The target is the bacterial phosphocarrier protein HPr: MDKTIETKTFIIKNELGLHARAAAMLARESDRFESKIFFEKDGMEVDGRSLLDILTLACPKGARITIRAEGEDARNAIEGLGRLIEDKFGEN

The starting antibody Fv, numbered sequentially along each chain, is: VH: QVELVQSGAEVKKPGESLKISCKGSGYTFTDYYIGWVRQAPGKGLEWMGIINPYTSITRYSPSFQGQVTISADKSISTAYLQWSSLKASDTAMYYCARLPGRGGPGGFAYWGQGTLVTVSS VL: DIALTQPASVSGSPGQSITISCTGTSSDVGGLLGLSWYQQHPGKAPKLMIYEVSKRPSGVSNRFSGSKSGNTASLTISGLQAEDEADYYCSSLAVRGFSFVFGGGTKLTVL

Backbone model:
């Protein structure tokens, strides 16, 4: 019954990139959803619920990050995670 | 029940290679990062690097990039720290430590007993 | 570069409270979730005392507490006991998230 796969690419916009606070916000947002969530950069895909995995992507400002969500709430997950990135994690 | 057991103390000469180990037990080895920490005699703690045993992805502190190799063999629940050519300045205590779960916050709650490496002529 | 600065030493008498500080750049201490404190007795591996600024792992006495104000994190030990004499290290994730950083350590003496 878990049939929805949503994928979208975002550009990192905040000055410090996916540093520890931003990665933590993404991991916490990912935990709100039942979907499996994966983050990918330059061919490396990691678990979207793992703070340390997200940090190992090493995403500076301007990096392209692709988010894939699999599950019934996958579209909501993509929108929630995307909003954090588009809002620059509430920072510059 | 969670335990990290490190290989025994080493006495080496400059230029020799060395590989020390850290075996995890009492948990699912691939669910947690392993980090390596150096403590030179009388000095503080220094992060050397981390490995995700599930993906084999490693990250090194800048001071240690290119100086050591961190690896793991998940079939035997063991992480490794390796030098190709030891220097006298590598004399130190080396700890492995388990990071919190991959989705969880926290610090390093579980530590190995340490491996003393002595490098002298 | 990323650095965490601690006093080299602090001291107190049994029963007193003491505070050990850990000061970094605004990005290292001010919002990092990984800020933690470690106790190390001579010849022993470090022991995690506080994680995520103020959380205690199971088995750590409530005499140990952590807090943060601006760029400075603090470890407070109340009701000092002889067994608290040790080295104490703070640690956090680096701004870029590639590595952890330790403070230089603080030697606590209980007089």
């Amino acid at each position: 019954m878990d049939k929805t796969i949503e994928t979208k690419t975002f550009i990192i916009k905040n000055e410090l990139g996916l540093h520890a606070r931003a990665a933590a916000m993404l991991a916490r947002e990912s935990d709100r959803f039942e979907s499996k969530i994966f983050f990918e950069k330059d061919g490396m895909e990691v678990d979207g619920r793992s703070l340390l995995d997200i940090l190992t992507l090493a995403c500076p400002k301007g990096a392209r990050i692709t988010i894939r969500a699999e599950g019934e709430d996958a579209r909501n997950a993509i929108e929630g995670l995307g909003r954090l990135i588009e809002d620059k994690f509430g920072e510059n | 029940q969670v335990e990290l057991v490190q290989s025994g103390a080493e006495v080496k000469k400059p230029g020799e290679s060395l590989k020390i180990s850290c075996k995890g037990s009492g948990y699912t080895f691939t669910d947690y990062y392993i980090g390596w920490v150096r403590q030179a005699p009388g000095k503080g703690l220094e992060w050397m690097g981390i490995i995700n045993p599930y993906t084999s992805i490693t990250r090194y502190s800048p001071s240690f990039q290119g100086q050591v190799t961190i690896s793991a063999d998940k079939s035997i629940s063991t992480a490794y720290l390796q030098w190709s050519s030891l220097k006298a300045s590598d004399t130190a205590m080396y700890y492995c430590a388990r990071l919190p779960g991959r989705g969880g916050p926290g610090g390093f709650a579980y530590w190995g007993q340490g491996t003393l490496v002595t490098v002298s002529s | 570069d990323i650095a965490l600065t601690q006093p080299a030493s602090v001291s107190g008498s049994p029963g007193q409270s003491i505070t050990i500080s850990c000061t970094g750049t605004s990005s290292d201490v001010g919002g990092l979730l990984g800020l933690s404190w470690y106790q190390q007795h001579p010849g022993k591996a470090p022991k995690l005392m506080i994680y995520e600024v103020s959380k205690r792992p199971s088995g750590v006495s409530n005499r140990f507490s952590g807090s943060k104000s601006g760029n400075t994190a603090s470890l407070t030990i109340s009701g000092l006991q002889a067994e608290d004499e040790a080295d104490y290290y703070c640690s956090s994730l680096a701004v870029r998230g590639f590595s952890f950083v330790f403070g230089g350590g603080t030697k606590l003496t209980v007089l």

All structures and outcomes here are computed predictions, untested by experiment.

VL L32I+L93K is predicted to hinder binding. VL L32 has no stable contact, but VL L93, in CDR-L3, rests against HPr A20, where a charge is probably unwelcome. The variant cannot be placed reliably, so the starting design remains the template, the best design so far.

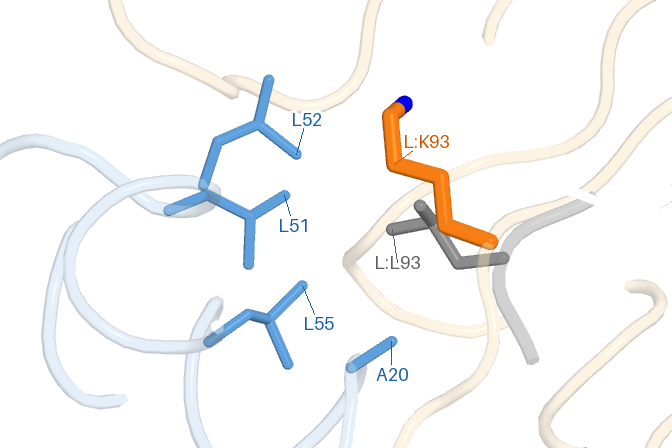
VL L93K is overlaid on the earlier pose near HPr A20 and L51, with the old side chain gray, the new orange and the target blue. Dashes in these pictures mark polar contacts in a single prediction; the discussion ignores those that don't recur across predictions.

The VL G97M+F98W variant's predicted affinity decreases. In the template, VL G97 grazes HPr L55 and VL F98 has no lasting partner. Extra bulk may crowd CDR-L3, but the modelled complex is too uncertain to tell. Both edits are dropped.

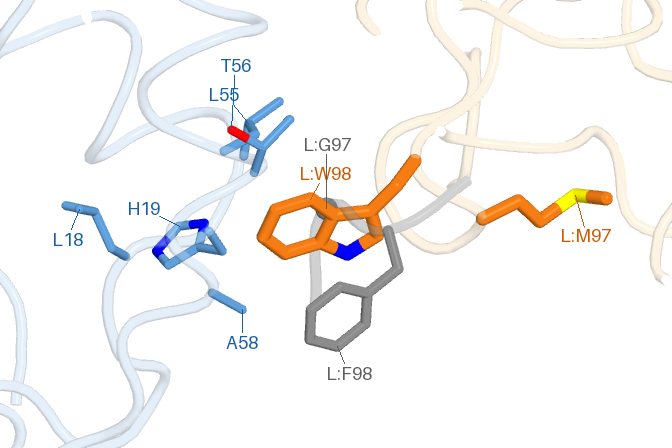
VL G97M+F98W is shown near HPr H19 and L55.

Modelled binding after VL L35V+F100L is worse than the template's. VL L35 makes no steady contact, whereas the VL F100 ring lies against HPr L52. Smaller side chains may loosen this hydrophobic fit, though no dependable pose emerges. The template stands.

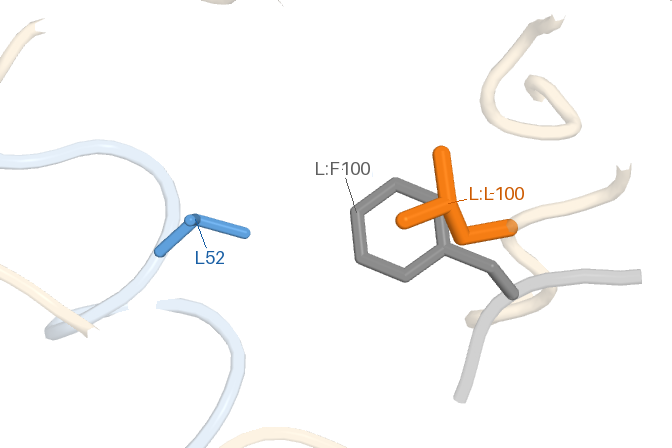
VL F100L is shown beside HPr L52.

VH R59Q + VL V95S+F98Y is expected to leave the antibody better able to bind. In CDR-H2, glutamine keeps arginine's contact with HPr T56. VL S95 brushes HPr H19 and A20, as valine did, while VL Y98 gains a contact with HPr L55. That contact may help, but the edits cannot be credited separately. This variant becomes the template.

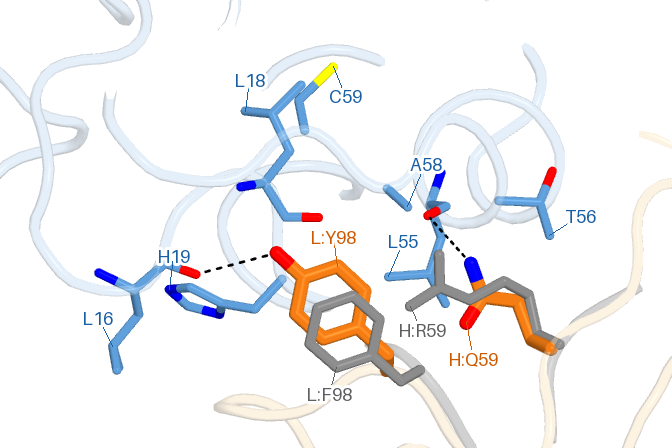
VL F98Y and VH R59Q appear in the new pose near HPr L55 and T56.

VH I50L+N52P + VL L93K is predicted to hinder binding severely. In the template, VH I50 meets HPr L52, VH N52 hydrogen-bonds to HPr D53, and VL L93 touches HPr A20 and L51. Proline cannot donate that bond, and lysine again brings charge to a nonpolar patch. The variant has no reliable pose and is discarded.

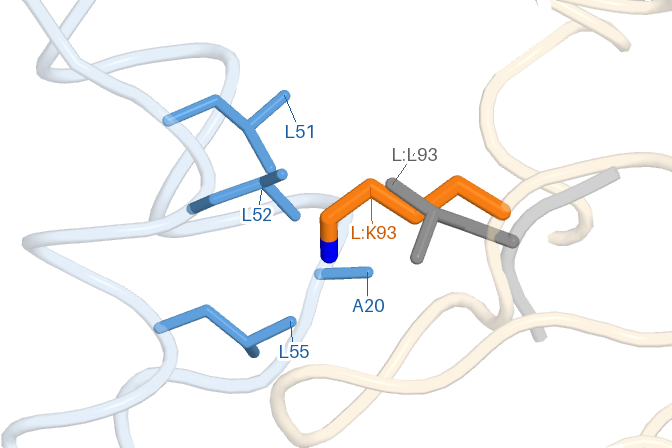
VL L93K is overlaid on the earlier pose beside HPr A20 and L51.

The VH Y33R+T55V+G103A variant's computed affinity falls. VH Y33, in CDR-H1, lies against HPr L52 and hydrogen-bonds to HPr D53 and the backbone of both. VH T55 has no stable partner, and VH G103 skims HPr R49 and L51. Losing tyrosine is the likeliest cause, although the new pose is uncertain. The template is unchanged.

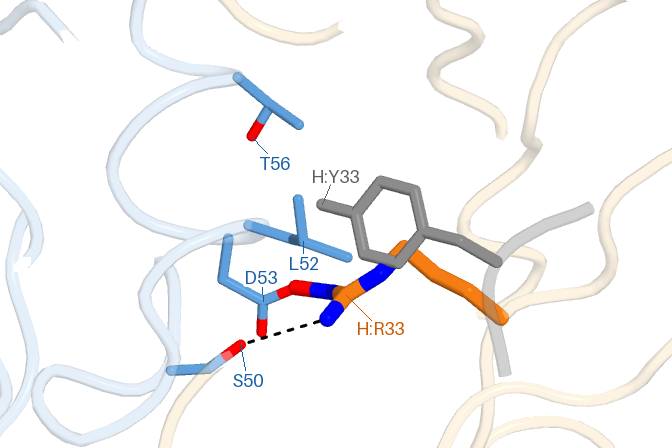
VH Y33R is shown near HPr L52 and D53.

Predicted binding after VL S95I+R96A is weaker than the template's. VL S95 only grazes HPr H19 and A20, and VL R96 only grazes HPr L16 and H19. These faint contacts do not explain the loss, and the variant, lacking a trustworthy pose, is set aside.

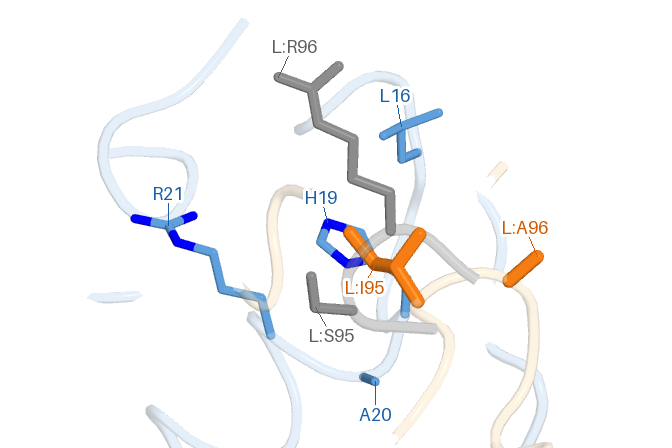
VL S95I+R96A is overlaid on the earlier pose near HPr H19 and A20.

VH T55S+G101I is expected to make the antibody better able to bind. Neither position previously held a steady contact. Now VH S55 hydrogen-bonds to HPr D53, whose carboxylate suits a hydroxyl donor, and VH I101 in CDR-H3 reaches HPr S50. Both edits enter the template.

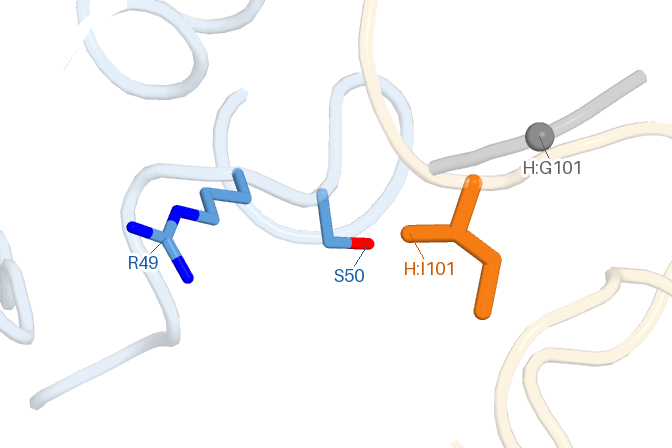
VH G101I appears in the new pose beside HPr R49 and S50.

VH N52Y+R102N is predicted to be roughly binding-neutral. At VH 52, the hydrogen bond moves from HPr D53 to D47. VH 102 gives up a salt bridge with HPr D31, escapes the like charge of HPr R49 and settles against HPr A27 and R28. The pose shifts, with gains and losses apparently cancelling, and the template stays.

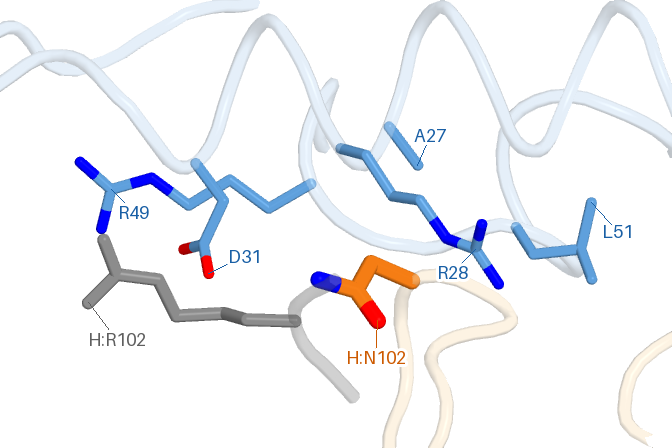
VH R102N appears in the new pose near HPr R28, D31 and R49.

The VL L93G+A94S variant's modelled affinity decreases. Glycine loses leucine's contact with HPr A20, while VL 94 grazes that residue both before and after. Together with the lysine variants, this suggests that VL 93 needs nonpolar bulk. Neither edit is kept.

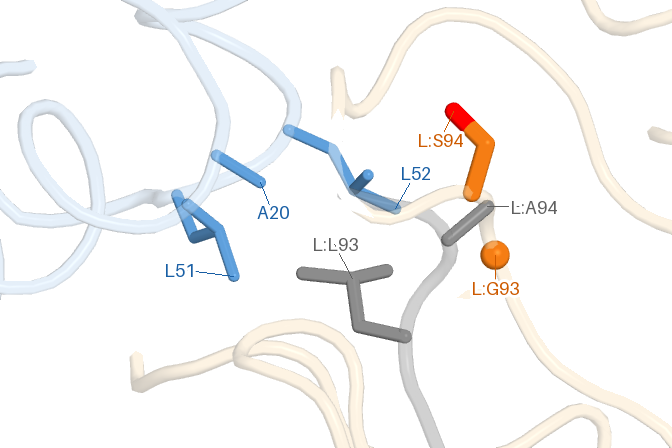
VL L93G+A94S is shown near HPr A20 and L51.

Computed binding after VH N52H+S55K is worse than the template's. Both original residues hydrogen-bond to HPr D53. Histidine scarcely reaches it, while lysine forms a salt bridge with it and bonds to the HPr E45 backbone. Other bonds form, but VH Y33 and Q59 lose theirs to the HPr L52 backbone, which may outweigh the gains. The edits are dropped.

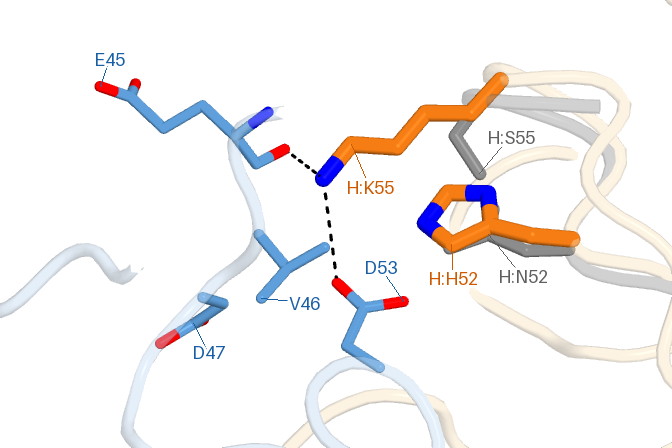
VH N52H+S55K appears in the new pose near HPr E45 and D53.

VH I50Y+P105F is expected to leave the antibody about as able to bind. Tyrosine preserves the contact with HPr L52, and phenylalanine covers HPr A24 and L51, where proline only brushed the latter. VL F100 gains contact with HPr L52 as VH Q59 loses it. The larger rings bring no clear net benefit and are not adopted.

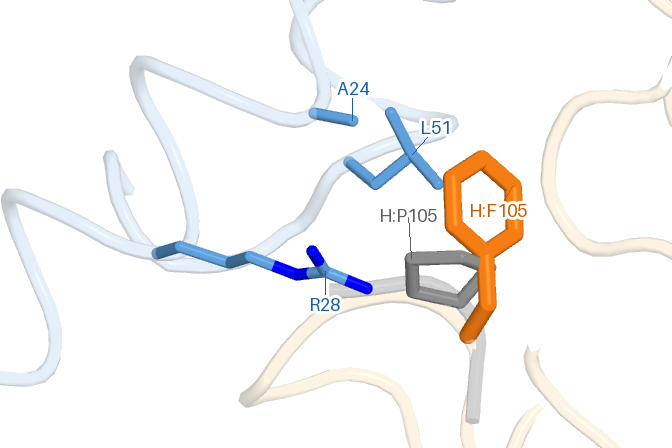
VH P105F is shown beside HPr A24 and L51.

VH I101E + VL Y98F is predicted to hinder binding. Glutamate loses isoleucine's contact with HPr S50, and the bonds from VH Y33 and Q59 to the HPr L52 backbone disappear. Phenylalanine meets HPr L52, L55 and T56, where tyrosine now only grazes L55, so the charge at VH 101 seems the likelier liability. The template is retained.

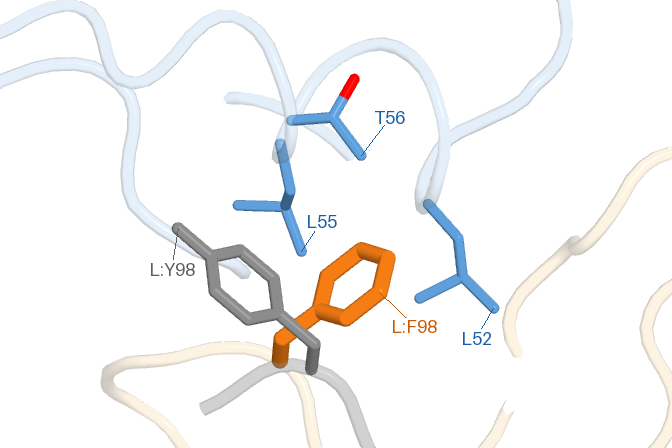
VL Y98F is shown with HPr L52, L55 and T56.

The VH I57D+P105R variant's predicted affinity drops sharply. VH I57 rests on HPr D53 and T56, and VH P105 skims HPr L51. Aspartate would face another acid and arginine a hydrophobic side chain. Either could be costly, though no reliable pose confirms it. Both are rejected.

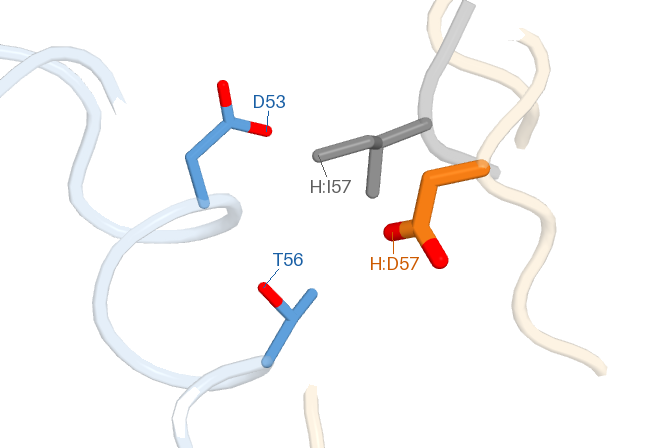
VH I57D is shown beside HPr D53 and T56.

Modelled binding after VH Q59R+I101W is far better than the template's. Glutamine touched HPr L52 and T56 and bonded to the L52 backbone; the restored arginine lies along HPr L52 and L55 and hydrogen-bonds to T56. Tryptophan extends isoleucine's contact with HPr S50 to D47 and R49, plausibly because its broad ring covers more surface. The pair joins the template.

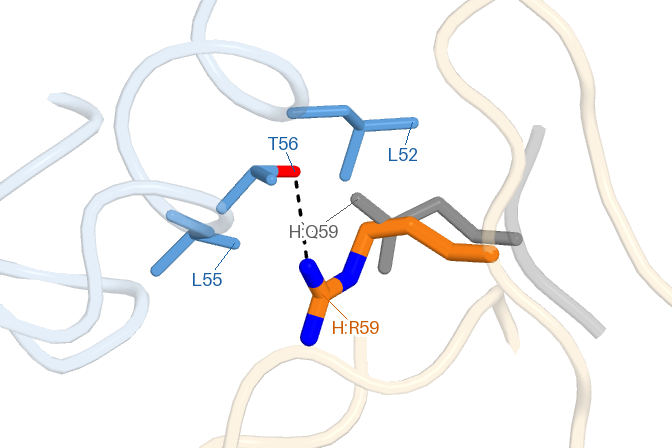
VH Q59R is shown with HPr L52, L55 and T56.

VH W101I + VL L35M+S95V is expected to leave the antibody much less able to bind. Isoleucine retains only the HPr S50 contact, and VH R59 loses its bond to HPr T56. VL 35 still has no stable partner, while VL V95 keeps serine's backbone bond to HPr A20 and adds contact with HPr H19. Losing the ring probably matters most. The template holds.

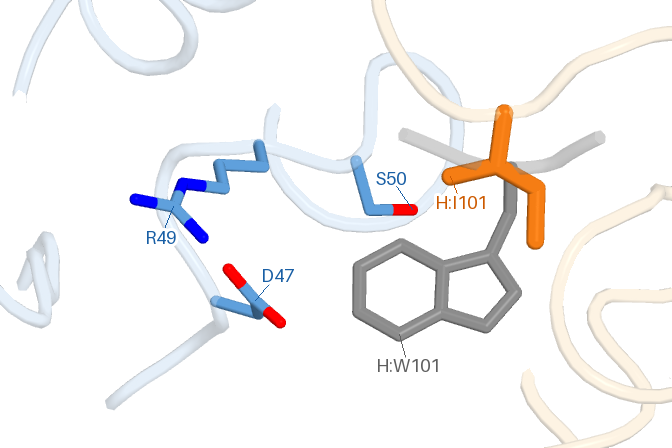
VH W101I is shown with HPr D47, R49 and S50.

VL S95V+S99R is predicted to hinder binding. Here valine loses the backbone bond to HPr A20, and VL 99 finds no steady partner as either residue. VL Y98 gains contact with HPr L55, but VH R59 again loses its bond to HPr T56. The missing bonds may explain the decline, and neither edit is kept.

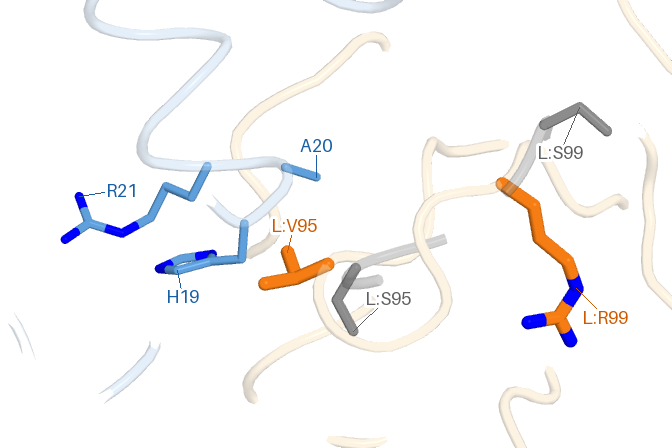
VL S95V+S99R is shown near HPr H19, A20 and R21.

The best design carries VH T55S+G101W + VL V95S+F98Y and is predicted to bind far better than the start, with moderate confidence in its interface: VH: QVELVQSGAEVKKPGESLKISCKGSGYTFTDYYIGWVRQAPGKGLEWMGIINPYSSITRYSPSFQGQVTISADKSISTAYLQWSSLKASDTAMYYCARLPWRGGPGGFAYWGQGTLVTVSS VL: DIALTQPASVSGSPGQSITISCTGTSSDVGGLLGLSWYQQHPGKAPKLMIYEVSKRPSGVSNRFSGSKSGNTASLTISGLQAEDEADYYCSSLASRGYSFVFGGGTKLTVL

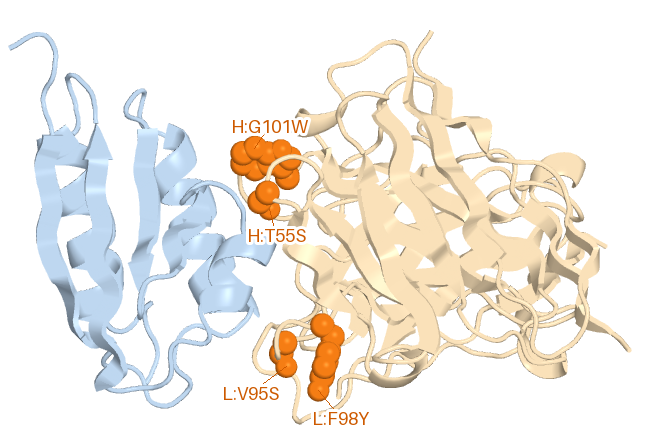
The final complex shows HPr in pale blue, the antibody in pale orange and the side chains that differ from the start as orange spheres.

The predictions favor an interface centered on HPr L52 and D53. Aromatic VH Y33 and aliphatic VH I50 cover the leucine, while small neutral donors, VH N52 and S55, bond to the aspartate beside nonpolar VH I57. The largest predicted gain pairs a broad ring at VH 101, over HPr D47, R49 and S50, with arginine at VH 59, reaching HPr T56. Near HPr A20, the models favor leucine at VL 93 and serine at VL 95.

They disfavor charge at VL 93, VH 55, VH 57, VH 101 and VH 105, as well as arginine in place of VH Y33. Because every variant combines edits, each preference is an inference, and an added contact or salt bridge does not by itself ensure better predicted binding.